# Antibody Fv variants against the Aeromonadaceae chaperone NapD

NapD sequence: MTEHEWHVASLVVYCRPEHMQAAMDAITRLEGVEVPVSSDQGKLVVAIEGPSKRGVVDAIDRIALLDGILSTTLIYHEFAELEAGEEQQ

Starting Fv, with heavy (HC) and light (LC) chains each numbered sequentially: VH: QVQLVQSGAEVKKPGSSVKVSCKASGYTSIHNEISWVRQAPGQGLEYLGYIAPGLDITNYNEKFKGRVTITADKSTSTAYMELSSLRSEDTAVYYCARGNFIPSLKDNTFVWGQGTMVTVSS VL: DVVMTQSPLSLPVTLGQPASISCRSSQSILDTTGNNPLNWFQQRPGQSPRRLIYKASTRSSGVPDRFSGSGSGTDFTLKISRVEAEDVGVYYCMQNFQGRYTFGQGTKLEIK

Predicted starting complex, target first:
């Protein structure tokens, strides 16, 4: 089931500005996670990709527990089922 | 279908400021960003900064921090770039470009404005 | 910041022959999603740039299939399988790893 899905999610993360670089370092070490946009003021977007909804939820939970993180808000979630023919593109 | 239209050419004196506008038409997404890039005569492309208007996130090239301000007016779908303390080396064509900062999404368009010539003459 | 270095800077090519442009980053731009945020732009004489490739190897809509991108980490390549007259212009790579954008110097492609 999950090996035939691909999920893309985005969330807004607020962190204390003085913790932002450390938070970004920790976030980007998580598998399937990147930070495509950020500000100097502690507001950033985290993008999450992976084969399952559970993996996305787990990544969000890990991010929320990082030191310096004030809030996380999911803003977008999309997934597609991958059939054998669709991967031939 | 998506089109970016920039304000007209400007001639400025050293020490002044310029504010270039970039109006987007067509569909918008919360994941859109408007980037500003310049190109001095005969030179390559140089990044200035971006704004993600739907999320009110701005980021600047460190080289231009303190001189560049990027803003957006969502009600008119217009982004602005203001460059202060102009010098002759700031003479360039200034482009805006709109992309999607989550490139894995299905709707991943990327378009450039027509460019705005800014000439700083002493 | 990540420095992007293109080679060659000038590329004269015979019409109908292949062309290859290299772009090297000063540090890996492979993220943990498995993506390389590496773009290729074409700027024809007197025009605004247009995007050819994103995510290192994905062709933008409307771009002919003679354009292809490849590479991962630090080494990236744009290939044109058969150069046509309308391909004259300057080609730029650009990375946006972790929200920081930098361009290569550009490669000027000319028909010889």
């Amino acid at each position: 089931m999950t090996e035939h899905e691909w999920h893309v999610a985005s969330l807004v993360v607020y962190c204390r500005p003085e913790h932002m670089q450390a938070a970004m370092d920790a976030i980007t070490r998580l598998e399937g996670v990147e930070v495509p946009v950020s500000s100097d003021q502690g507001k950033l977007v985290v993008a999450i990709e992976g084969p399952s909804k559970r993996g996305v939820v787990d990544a969000i939970d890990r991010i929320a527990l990082l030191d310096g993180i004030l809030s996380t808000t999911l803003i977008y979630h999309e997934f597609a089922e991958l059939e054998a023919g669709e991967e031939q593109q | 279908q998506v089109q970016l239209v920039q304000s007209g050419a400007e001639v400025k004196k050293p020490g002044s400021s310029v504010k270039v506008s970039c109006k987007a038409s067509g569909y918008t997404s919360i994941h859109n960003e408007i980037s500003w890039v310049r190109q001095a005569p005969g030179q390559g492309l140089e990044y200035l900064g971006y704004i993600a208007p739907g999320l009110d996130i701005t980021n600047y090239n460190e080289k231009f921090k303190g001189r560049v301000t990027i803003t957006a007016d969502k009600s008119t779908s217009t982004a602005y770039m203001e460059l202060s303390s102009l010098r002759s080396e700031d003479t360039a064509v200034y482009y805006c470009a709109r992309g999607n900062f989550i490139p894995s999404l299905k709707d991943n368009t990327f378009v450039w404005g027509q460019g705005t010539m800014v000439t700083v003459s002493s | 910041d990540v420095v992007m270095t293109q080679s060659p800077l000038s590329l004269p090519v015979t019409l109908g022959q292949p062309a290859s442009i290299s772009c090297r980053s000063s540090q890996s731009i492979l993220d943990t999603t498995g993506n390389n945020p590496l773009n290729w732009f074409q700027q024809r004489p007197g025009q605004s740039p247009r995007r050819l490739i994103y995510k290192a190897s994905t062709r933008s809509s409307g771009v002919p299939d003679r354009f292809s991108g490849s590479g991962s980490g630090t080494d990236f390549t744009l290939k044109i399988s058969r150069v046509e007259a309308e391909d004259v212009g300057v080609y730029y790579c650009m990375q946006n790893f972790q929200g920081r954008y930098t361009f290569g110097q550009g490669t000027k492609l000319e028909i010889k």

All structures and binding effects described here were predicted rather than measured.

## The CDR3 loops

Trial 1 made the change HC Ile102→Phe, and computed binding went down against the starting design, which served as the reference. The isoleucine had only grazed NapD Val8, Ser10 and Ala47, whereas the ring lay against these plus Ala9 and Tyr76. LC Thr33 lost much of its packing, however, suggesting that the added bulk shifted the Fv.

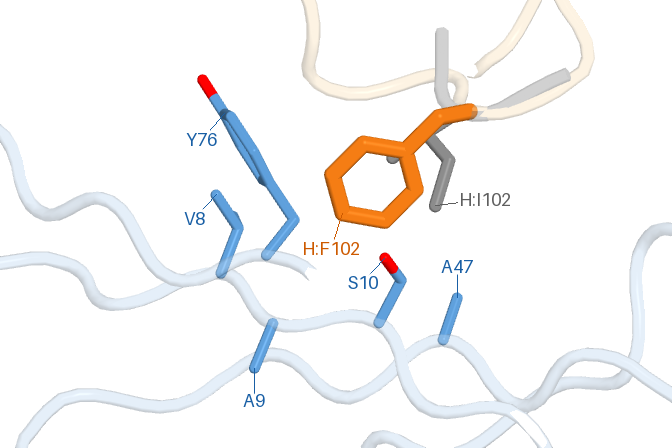
HC Ile102→Phe, with the old side chain in gray, the new in orange, and NapD Val8, Ala9, Ser10, Ala47 and Tyr76 in blue. Here and below, any dashes link polar atoms that lie close in one sampled model; the discussion ignores those that don't recur across predictions.

Trial 2 combined HC Phe101→Tyr with LC Gln98→Tyr and was predicted to impair binding severely. HC Tyr101 kept the contacts with NapD Pro36, Val37 and Val45, while LC Tyr98 reached NapD Met24 as well as Thr28. A hydroxyl may have suited the nonpolar patch around HC 101 poorly, but neither change was tested alone.

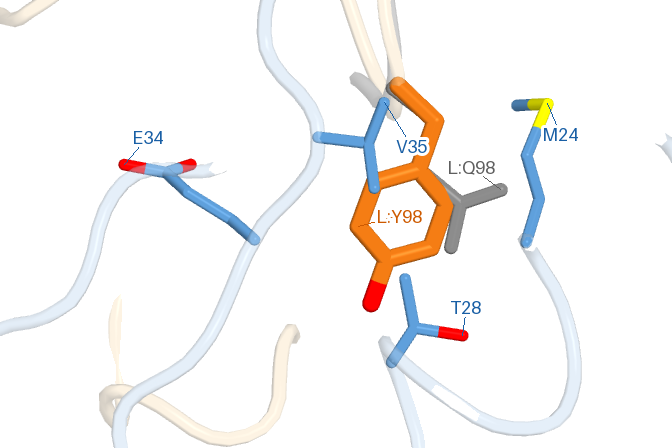
LC Gln98→Tyr beside NapD Met24, Thr28, Glu34 and Val35.

## CDR-H2 and the surrounding loops

In trial 3, HC Thr58→Gln left computed binding about level and was not kept. Both side chains merely brushed NapD Ser38 and Ser39, consistent with a peripheral position.

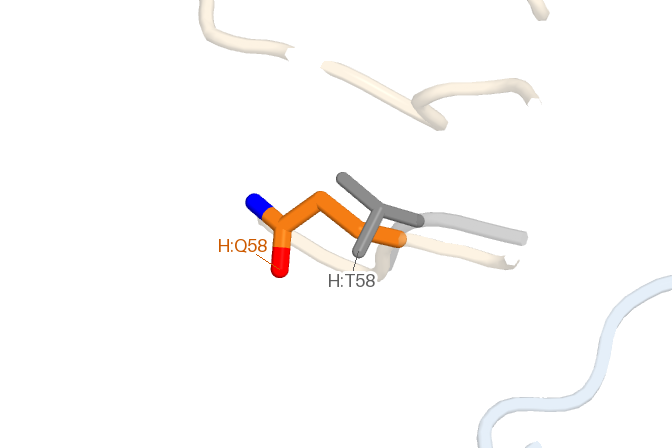
HC Thr58→Gln, with no NapD residue near enough to draw.

Trial 4 introduced HC Ile57→Gln, and computed binding fell sharply. The isoleucine had rested against NapD Val37, Ser38, Ser39, Lys43 and Leu44. The variant could not be placed reliably on the target, so the loss of hydrophobic packing was only a plausible cause.

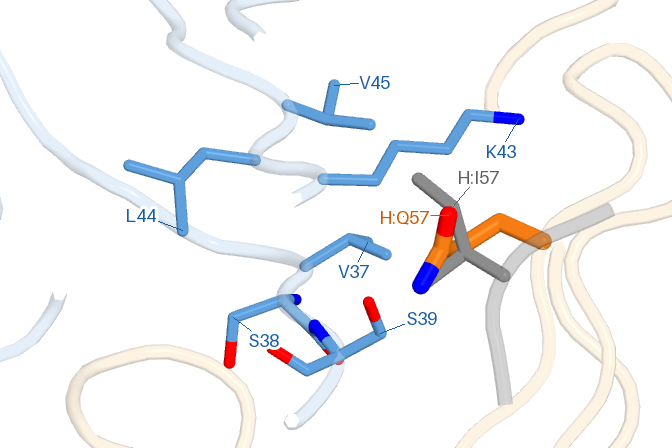
HC Ile57→Gln among NapD Val37 to Ser39 and Lys43 to Val45.

Trial 5 paired HC Asn59→Gln with LC Thr33→Leu, with little predicted effect, and the reference stayed. HC Gln59 retained the hydrogen bond to the NapD Ser38 backbone and added one to its side chain. LC Leu33 still met NapD Gly32 and Glu49 but no longer Val33 or Glu34, and LC Thr32 lost hydrogen bonds. Gains and losses may have cancelled.

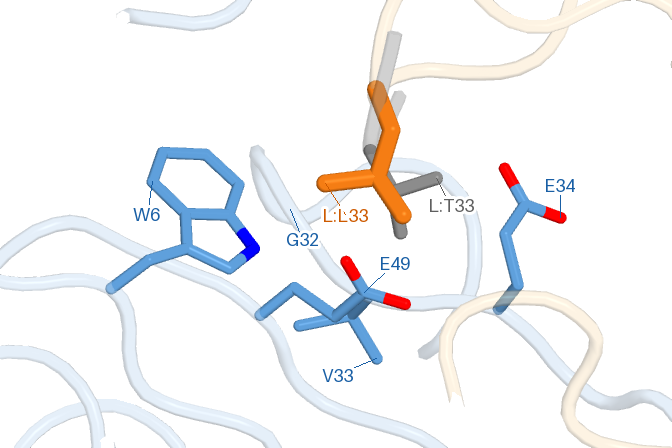
LC Thr33→Leu near NapD Trp6, Gly32, Val33, Glu34 and Glu49.

With HC Ile57→Phe in trial 6, computed binding went down steeply. The ring kept contact with NapD Val37, Ser38 and Lys43 but exchanged Ser39 and Leu44 for Val45. Hydrophobicity alone was apparently insufficient, and the smaller, branched isoleucine probably fitted better.

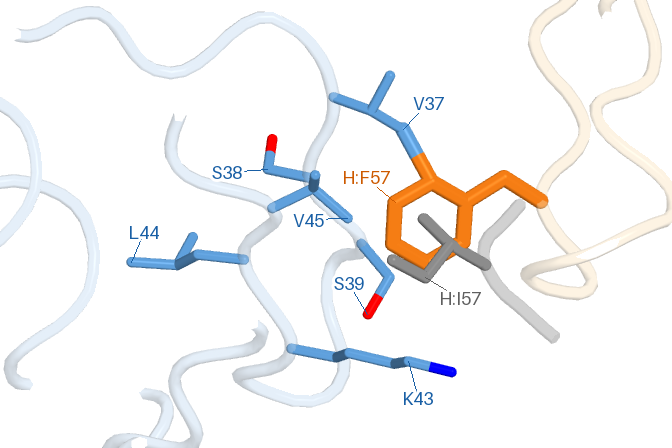
HC Ile57→Phe with NapD Val37 to Ser39 and Lys43 to Val45.

Trial 7, HC Ile57→Asp, was predicted to impair binding greatly. As with glutamine, no dependable bound arrangement emerged. Burying a carboxylate where isoleucine had met NapD Val37 and Leu44 would likely be costly, even with Lys43 nearby.

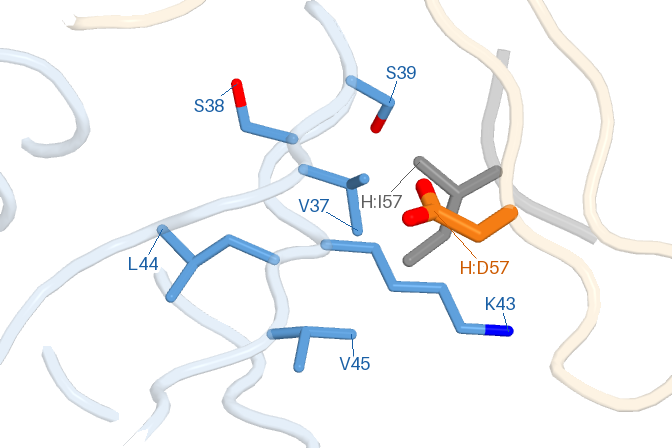
HC Ile57→Asp, overlaid on the earlier design's pose, with NapD Val37 to Ser39 and Lys43 to Val45.

Trial 8 tested HC His31→Phe in CDR-H1; computed binding held steady, and histidine was retained. Phenylalanine preserved the packing against NapD Tyr76 but could not hydrogen-bond to Ser10. That bond was either dispensable or offset by new contacts, such as HC Leu55 with NapD Val12.

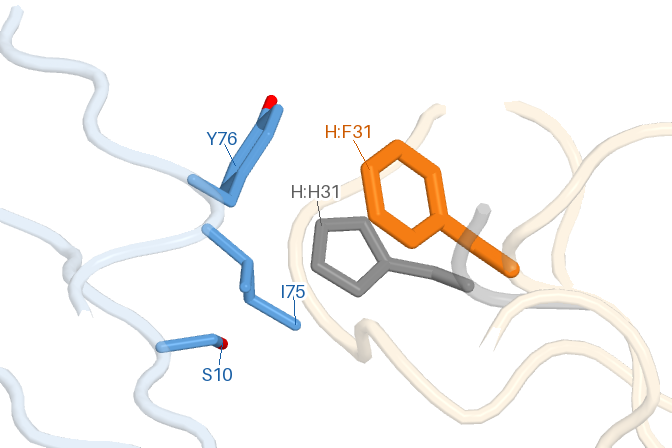
HC His31→Phe beside NapD Ser10, Ile75 and Tyr76.

In trial 9, HC Asn59→Thr and LC Gly99→Pro together sent computed binding far down. HC Thr59 still bonded to the NapD Ser38 backbone. LC Pro99 pressed against NapD Val37, whereas glycine had skimmed Val35 and Pro36, and HC Ile57 lost contact with NapD Ser38 and Leu44. Proline may have constrained CDR-L3 unfavorably, although its effect was not isolated.

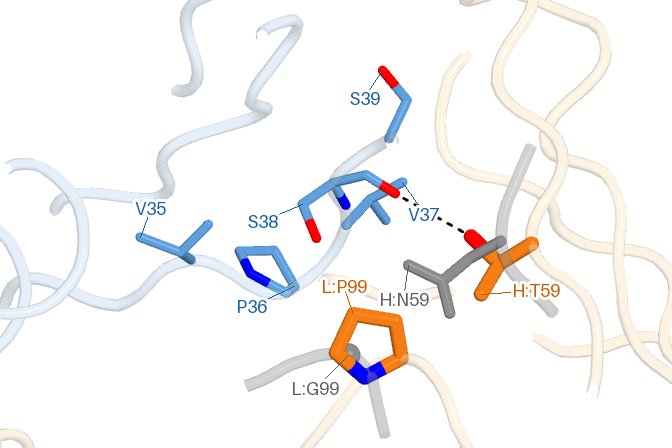
LC Gly99→Pro and HC Asn59→Thr along NapD Val35 to Ser39.

Trial 10 made the change HC Leu55→Tyr, which was predicted to improve binding. Tyrosine kept leucine's contact with NapD Ile75 and its backbone hydrogen bond to Lys43. It also reached NapD Val12 and Val45 and bonded to Ser10, which HC His31 released. A ring tipped with a hydroxyl seemed well matched to these strands, where a serine sat among nonpolar residues. This variant became the reference.

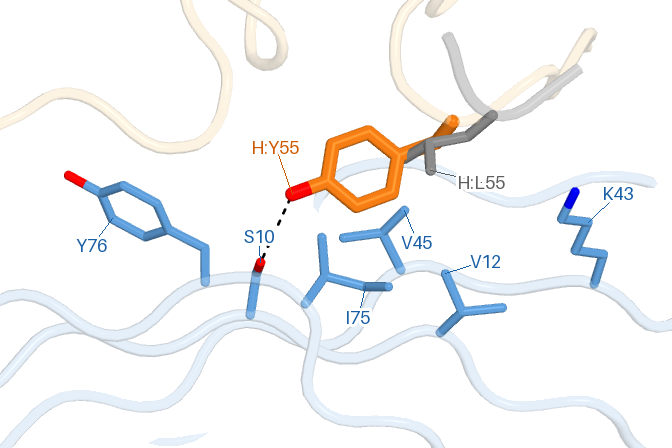
HC Leu55→Tyr with NapD Ser10, Val12, Lys43, Val45 and Ile75.

## CDR-L3 and CDR-H2 along NapD residues 35 to 39

Trial 11 introduced LC Gly99→Phe, and computed binding dropped. In the new reference, glycine had formed a backbone-to-backbone hydrogen bond with NapD Val35. Phenylalanine gave this up and contacted NapD Met24 instead. Like the proline variant, this was consistent with glycine letting the loop approach closely.

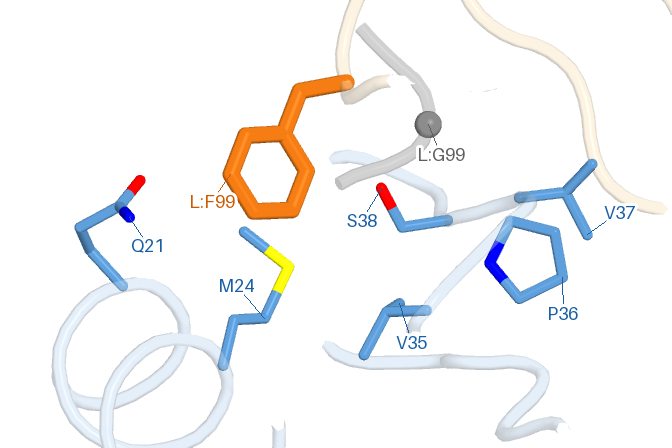
LC Gly99→Phe near NapD Gln21, Met24 and Val35 to Ser38.

Trial 12 applied HC Ile57→Phe to the reference carrying HC Tyr55, and a large loss of binding was predicted. The ring again traded NapD Ser39 and Leu44 for Val45. HC Tyr50 also lost its hold on NapD Val37 and Ser38, and HC Tyr55 left NapD Val12, suggesting that the ring disturbed its neighbors.

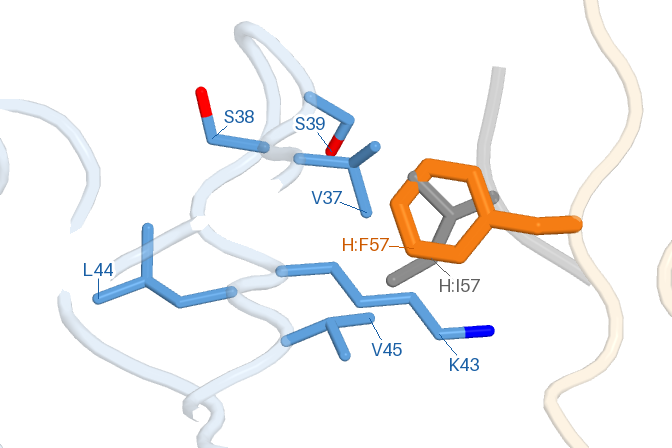
HC Ile57→Phe amid NapD Val37 to Ser39 and Lys43 to Val45.

In trial 13, LC Arg100→Lys made no appreciable difference to computed binding and was not carried forward. Either basic side chain hydrogen-bonded to NapD Gln21, and the other contacts were unchanged.

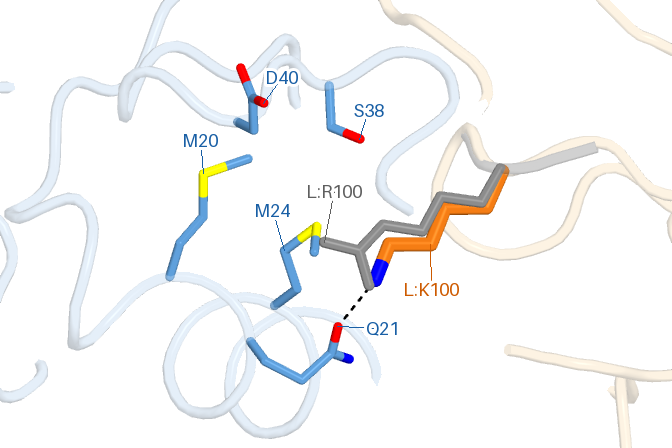
LC Arg100→Lys with NapD Met20, Gln21, Met24, Ser38 and Asp40.

## Around NapD Glu34 and the adjacent helix

Trial 14 combined HC Glu33→Leu with HC Pro103→Ser, and computed binding went up. Neither original residue had contacted the target consistently. HC Leu33 lightly touched NapD Val37 and HC Ser103 hydrogen-bonded to NapD Glu34, while HC Ile57 lost contact with NapD Ser38 and Ser39. Removing a charge near a nonpolar patch or adding the polar bond could each have helped. Both changes entered the reference.

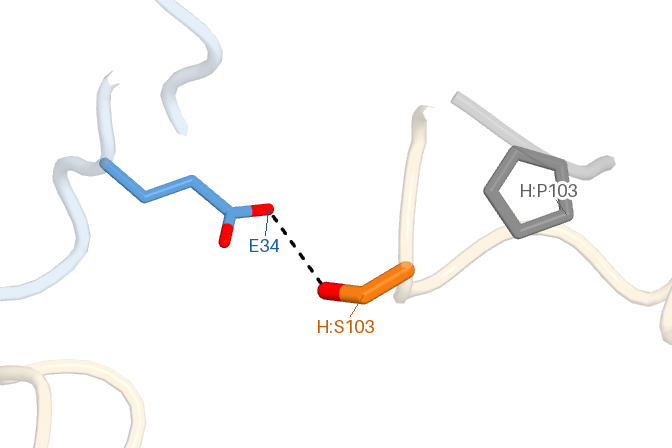
HC Pro103→Ser beside NapD Glu34, with the old binder overlaid on the new pose.

Trial 15, LC Asp31→Tyr, was predicted to improve binding. The aspartate had sat close to the similarly charged NapD Glu34. Tyrosine lay against NapD Thr28 and Glu34 and bonded to the Val35 backbone, while LC Thr33 gained a hydrogen bond to NapD Glu34 and HC Ser103 lost its own. Relief of repulsion and the added packing probably both contributed, and this variant became the reference.

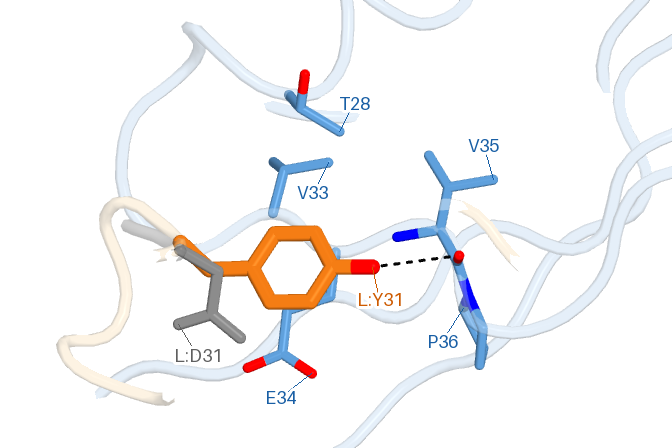
LC Asp31→Tyr with NapD Thr28 and Val33 to Pro36.

Trial 16 paired HC Ala52→Met with LC Gln98→Asp; computed binding stayed about the same, and neither was kept. Methionine reached NapD Val45, whereas alanine had only grazed Val37, but HC Tyr55 lost its contacts with NapD Ser10 and Val45. LC Asp98 kept its backbone bonds to NapD Val35 and Ser38, yet lost glutamine's contacts with Gln21, Met24, Asp25 and Thr28 on the target helix and brought a like charge near Asp25. The contacts did not explain why these losses cost so little.

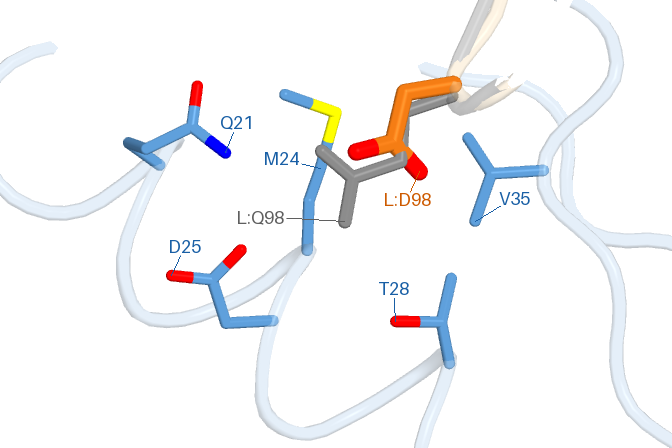
LC Gln98→Asp facing NapD Gln21, Met24, Asp25, Thr28 and Val35.

## The whole interface

The best design was that of trial 15, carrying HC Glu33→Leu, HC Leu55→Tyr, HC Pro103→Ser and LC Asp31→Tyr. Its computed binding was far above that of the starting Fv, and its interface was modelled with confidence.

Final sequence: VH: QVQLVQSGAEVKKPGSSVKVSCKASGYTSIHNLISWVRQAPGQGLEYLGYIAPGYDITNYNEKFKGRVTITADKSTSTAYMELSSLRSEDTAVYYCARGNFISSLKDNTFVWGQGTMVTVSS VL: DVVMTQSPLSLPVTLGQPASISCRSSQSILYTTGNNPLNWFQQRPGQSPRRLIYKASTRSSGVPDRFSGSGSGTDFTLKISRVEAEDVGVYYCMQNFQGRYTFGQGTKLEIK

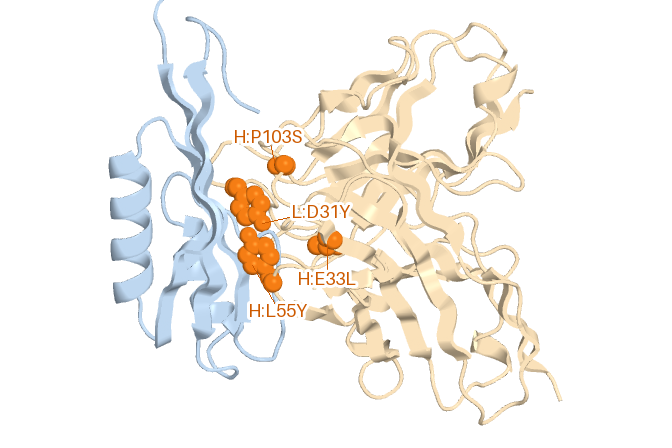
The final complex, with NapD in pale blue, the Fv in pale orange, and side chains that differ from the start as orange spheres.

On the heavy chain, the predictions favored closely fitted hydrophobic side chains around NapD Val37 and the nearby strands. These were a branched isoleucine at HC 57 and a tyrosine at HC 55, which spanned NapD Val12, Val45 and Ile75 while bonding to Ser10. HC Tyr50 and HC Phe101 added aromatic packing, and HC Leu33 and HC Ser103 were favored as a pair. On the light chain, the predictions favored a neutral aromatic hydrogen-bond donor at LC 31 and glycine at LC 99, both engaging the NapD Val35 backbone. LC Gln98 and LC Arg100 supplied polar contacts to the target helix, though neither appeared irreplaceable.

The predictions disfavored glutamine, aspartate or phenylalanine at HC 57, phenylalanine at HC 102 or LC 99, and an acid at LC 31 beside NapD Glu34. They also disfavored HC Tyr101 combined with LC Tyr98, and HC Thr59 combined with LC Pro99. Extra contact from a larger side chain did not by itself raise computed binding.